# Mutations in a nanobody against dihydroneopterin aldolase

The target was dihydroneopterin aldolase from *Methanopyrus kandleri*.

Target sequence: MKYFKRLSDRERAIFEAGITLGAIYHQFCGTPVSPGTAEEVAKCIERAALLQPCVIDARVEVDVSSEDTDNYGGYTEVSGRNLRVTIVTRCGEWEAVGKLEFIEELNYPLMWVEEIRRVEQ

Starting nanobody, numbered sequentially along the chain: QWQLVESGGGLVQAGGSLRLSCTASGFTVGDVFMGWYRQTAGNEREWVAWINSAGVTDYADSVKGRFTISRDNAKNTVYLQMNSLKPEDTAVYYCAARRFSRGLTDSTYYWGQGTPVTVSS

All structures and effects on binding were computed rather than measured, and may be mistaken.

## S53->T and R102->S

Together, S53->T in CDR2 and R102->S in CDR3 improved predicted binding. Residue 53 only grazed target L50 as either serine or threonine, while residue 102 lost a marginal contact with target R59. Removing an arginine near another arginine may have eased charge repulsion, although this variant did not separate the two mutations. Elsewhere in CDR3, F100 gained packing against target D57 and R98 against target I56 and E95, while L104 and S107 lost contacts. The variant became the parent.

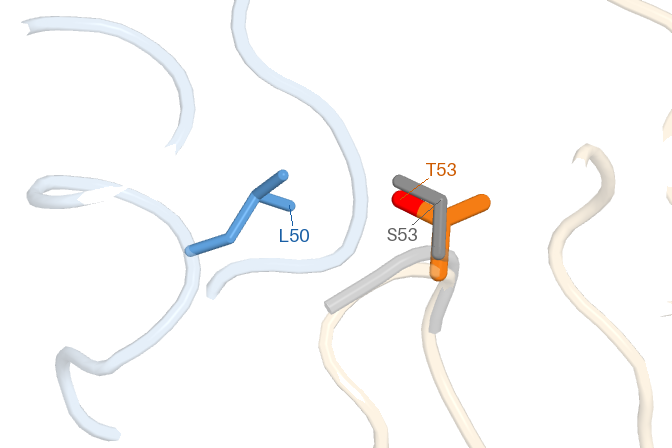
S53->T near target L50, with the old side chain in gray, the new one in orange and the target residue in blue. Only one of the repeated predictions is pictured each time, with dashes for its possible hydrogen bonds; some don't hold up in repeat predictions, and the text doesn't count them.

## F33->V

F33->V in CDR1 was predicted to weaken binding. Both side chains lay against target I56, but the small, branched valine probably covered this hydrophobic residue less well than the aromatic ring. Binder Y109 also lost its packing against target E95, and binder E44 came near the like-charged target E120. F33 was retained.

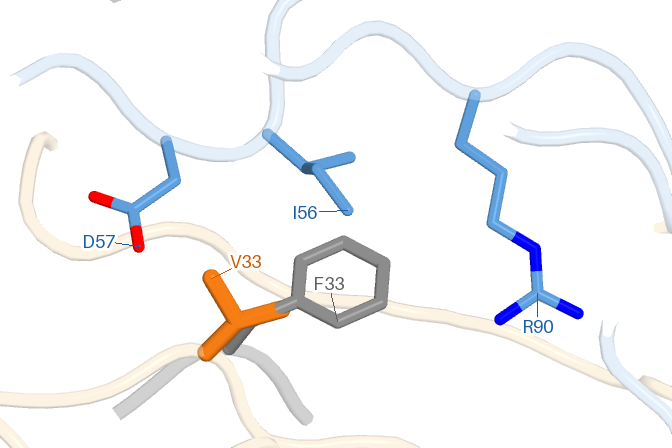
F33->V with target I56, D57 and R90.

## F33->Q and N52->M

The combination of F33->Q and N52->M probably reduced predicted binding. In the parent, F33 rested on target I56, while N52 in CDR2 hydrogen-bonded to the backbone of target L50 and V55 and packed against L50 and I56. The variant adopted a different pose, with Q33 hydrogen-bonded to target D57 and the A58 backbone, and M52 against target D57, A58, R59 and T86.

Methionine cannot reproduce the hydrogen bonds of the asparagine amide, and the new contacts may not have made up for the old ones. Neither mutation could be blamed alone, and neither was kept.

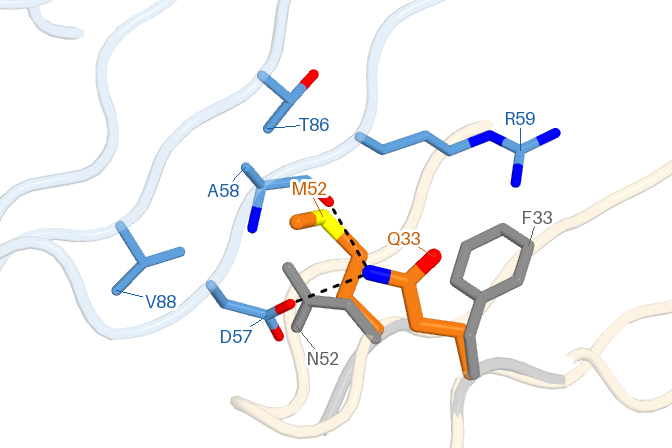
F33->Q and N52->M with target D57, A58, R59, T86 and V88, the parent superimposed on the new pose.

## Y109->L

Y109->L in CDR3 was predicted to be very harmful. The tyrosine had hydrogen-bonded to target R90 and E95 and lain against E95 and V119. Leucine has no hydroxyl to make such bonds, but the variant could not be placed reliably on the target, so the cause of the large decline remained uncertain. The parent was kept.

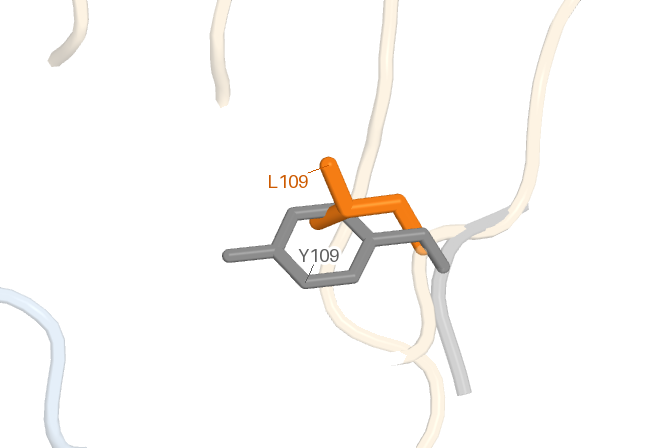
Y109->L, with the parent superimposed on the new pose and no target residue near enough to draw.

## V32->Y

Predicted binding was reduced by V32->Y in CDR1. Neither residue made a stable contact with the target, and the variant gained interactions elsewhere, including a backbone hydrogen bond between binder S102 and target R59. The contacts therefore did not explain the result. The mutation was discarded.

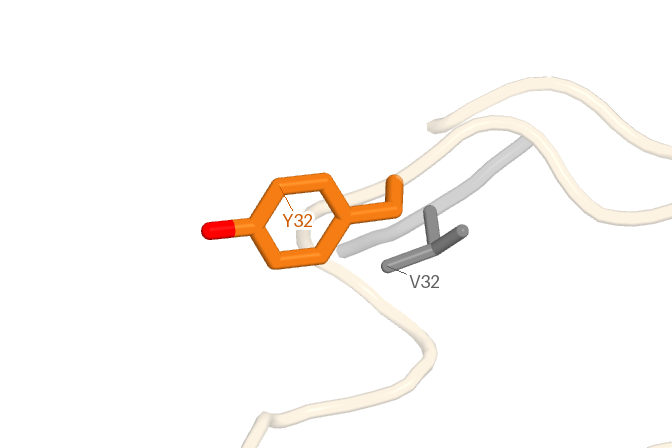
V32->Y, with no target residue near enough to draw.

## V56->A

V56->A in CDR2 left predicted binding essentially unchanged. Valine had packed against target L51, whereas the shorter alanine only brushed target L50. New hydrogen bonds elsewhere, including one between binder T105 and target E114, accompanied some loss of packing by binder R98 and F100. Either the valine contact mattered little or these changes balanced out. V56 stayed in the parent.

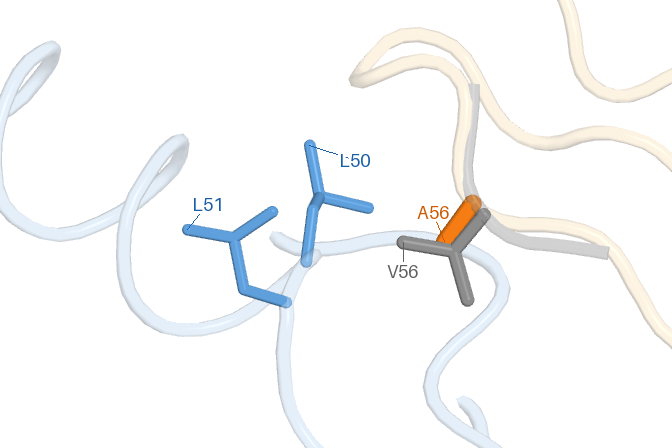
V56->A with target L50 and L51.

## N52->T and T105->K

N52->T and T105->K together were predicted to weaken binding greatly. In the parent, N52 made its hydrogen bonds to the target backbone, and T105 in CDR3 lay against target V97. No dependable binding pose emerged for the variant. Threonine may have been too short to replace the asparagine, and a charged lysine may have suited the hydrophobic valine poorly, but their effects could not be separated. Both were dropped.

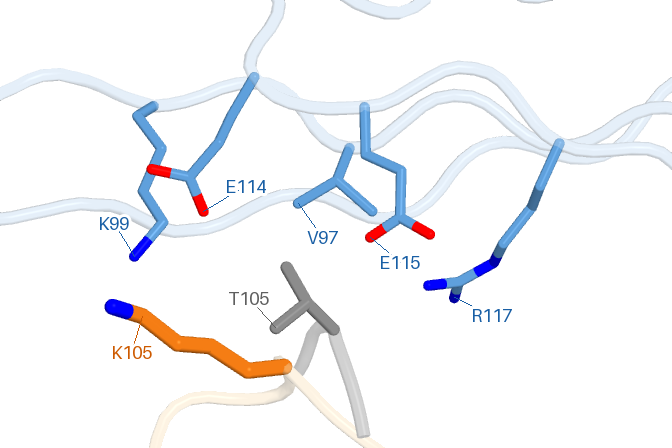
T105->K with target V97, K99, E114, E115 and R117.

## R99->K

R99->K in CDR3 was predicted to be helpful. The mutation preserved the positive charge, and neither side chain contacted the target consistently. The salt bridge between binder E44 and target R118 disappeared, as did packing of binder R98 and Y109 against target E95. These losses offered no explanation for the improvement. The variant became the new parent.

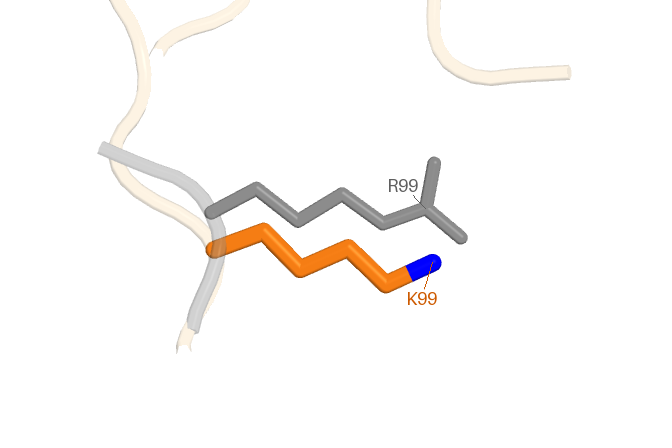
R99->K, with no target residue close enough to be shown.

## F100->Y

F100->Y in CDR3 was predicted to be harmless, with no clear gain. The ring remained against target D57, and the tyrosine added a hydrogen bond to that residue. Such a bond may do little more than replace the bonds that both polar groups would otherwise make with water. The parent retained F100.

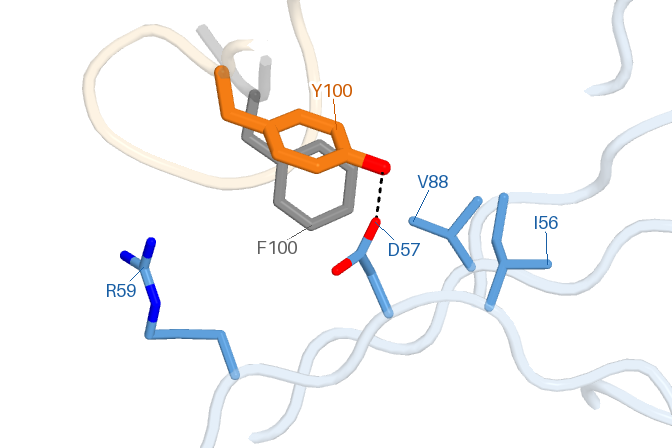
F100->Y with target I56, D57, R59 and V88.

## Y109->T

Y109->T was predicted to strengthen binding. In this parent the tyrosine hydrogen-bonded to target R90, whereas threonine made no lasting target contact, so the interface did not account for the gain. The tyrosine was evidently dispensable here, despite the earlier result with leucine. A small, polar, β-branched residue may have suited the base of CDR3 better than either, although leucine had been tested in a different parent. T109 was carried forward.

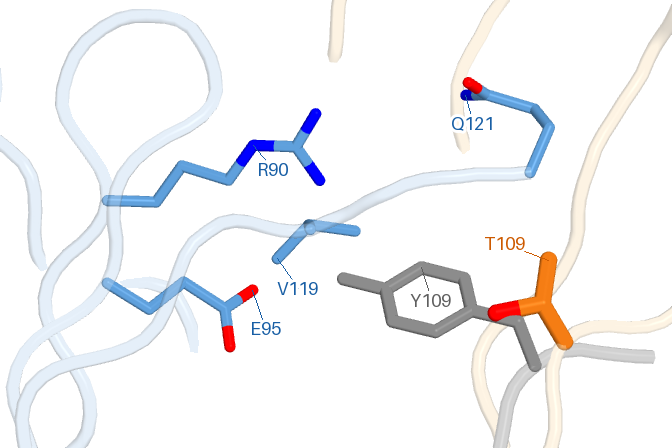
Y109->T with target R90, E95, V119 and Q121.

## F33->L

With F33->L, predicted binding was reduced. Leucine still touched target I56, while binder W47 lost its packing against target G92. Since both valine and leucine preserved the I56 contact yet fared worse, hydrophobicity alone seemed insufficient, and the broad, flat ring probably fitted better. F33 was again retained.

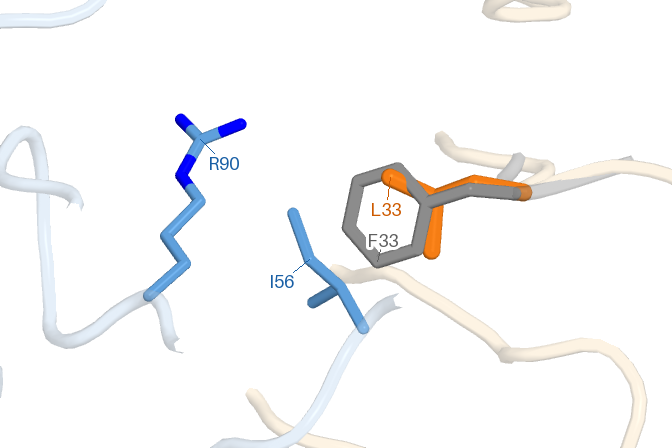
F33->L with target I56 and R90.

## S102->W and L104->Q

The CDR3 pair S102->W and L104->Q was predicted to be very harmful. Tryptophan packed against target R59, which serine had scarcely reached. However, L104 had covered target D57, A58, R59, T86 and V88, and glutamine held none of these contacts. Binder N52 also lost its packing against target L50 and I56. Removing a nonpolar side chain from the target's strand surface was a plausible cause, although L104->Q was never tested alone. Neither mutation was kept.

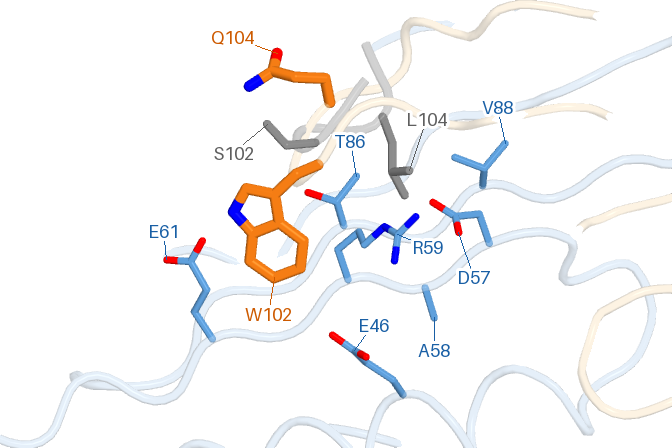
S102->W and L104->Q with target E46, D57, A58, R59, E61, T86 and V88.

## A54->Y

A54->Y in CDR2 was predicted to weaken binding. Alanine had touched only target L50, whereas tyrosine spread across target R47, L50 and L51, and new hydrogen bonds appeared in CDR3. These added contacts did not explain the decline, though the bulky ring may have been awkward to accommodate beside the target helix. A54 was retained.

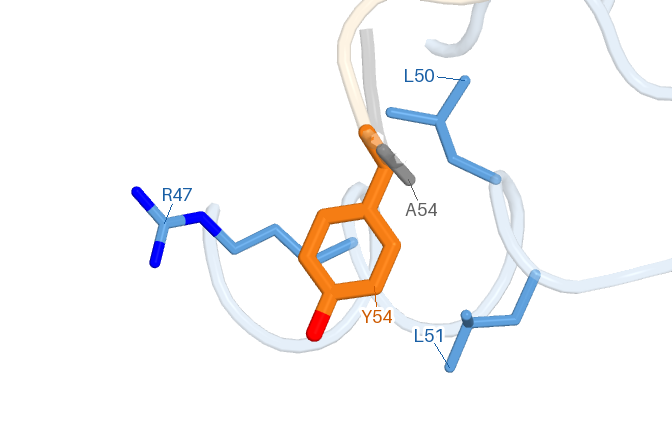
A54->Y with target R47, L50 and L51.

## S102->R

S102->R, which restored the starting residue, reduced predicted binding. A backbone hydrogen bond to target R59 replaced the serine's glancing contact, but binder N52 lost its packing against target L50 and I56, as it had in the variant containing W102. A large residue here may have shifted the binder, and arginine also returned a positive charge to the vicinity of target R59. The result suggested that R102->S had contributed to the first variant's gain. S102 was kept.

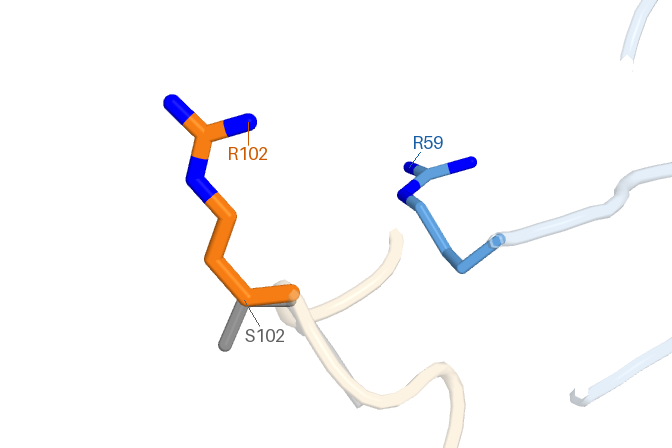
S102->R with target R59.

## The design with S53->T, R99->K, R102->S and Y109->T

The best design carried these four mutations. Its predicted binding was greatly improved over that of the starting nanobody, and its interface was modelled with moderate confidence.

Final sequence: QWQLVESGGGLVQAGGSLRLSCTASGFTVGDVFMGWYRQTAGNEREWVAWINTAGVTDYADSVKGRFTISRDNAKNTVYLQMNSLKPEDTAVYYCAARKFSSGLTDSTTYWGQGTPVTVSS

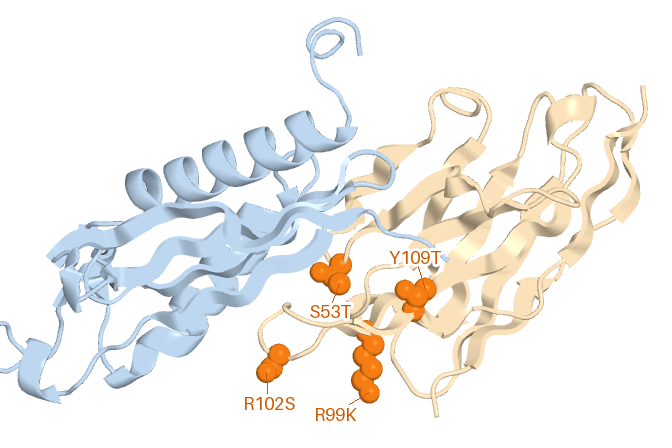
The final complex, with the target in pale blue, the binder in pale orange and side chains that differ from the start as orange spheres.

## What the predictions favored

The modelled interface rested on residues present from the start. Binder F33, W50, N52 and F100 gathered around target I56, and N52 also hydrogen-bonded to the backbone of target L50 and V55. Binder L104 covered the strand surface formed by target D57 to R59, T86 and V88, while binder A54 and V56 met the target helix at L50 and L51. Binder Y37 hydrogen-bonded to target R90, W47 engaged target G92 and E93, and R98 formed a salt bridge with target E95.

In the binder, the predictions favored an aromatic ring at 33 and a small residue at 54. Paired mutations suggested, less firmly, keeping the asparagine amide at 52 and a hydrophobic side chain at 104. Position 56 tolerated alanine, and position 100 accepted either phenylalanine or tyrosine. The gains came with residues that made little or no target contact: lysine at 99, serine at 102 and threonine at 109. The contribution of T53 was never isolated.

The predictions disfavored valine or leucine at 33, tyrosine at 32 or 54, arginine at 102 and leucine at 109. Adding contacts did not reliably improve predicted binding, and the better designs preserved the residues around target I56 while placing smaller side chains at peripheral positions in CDR3.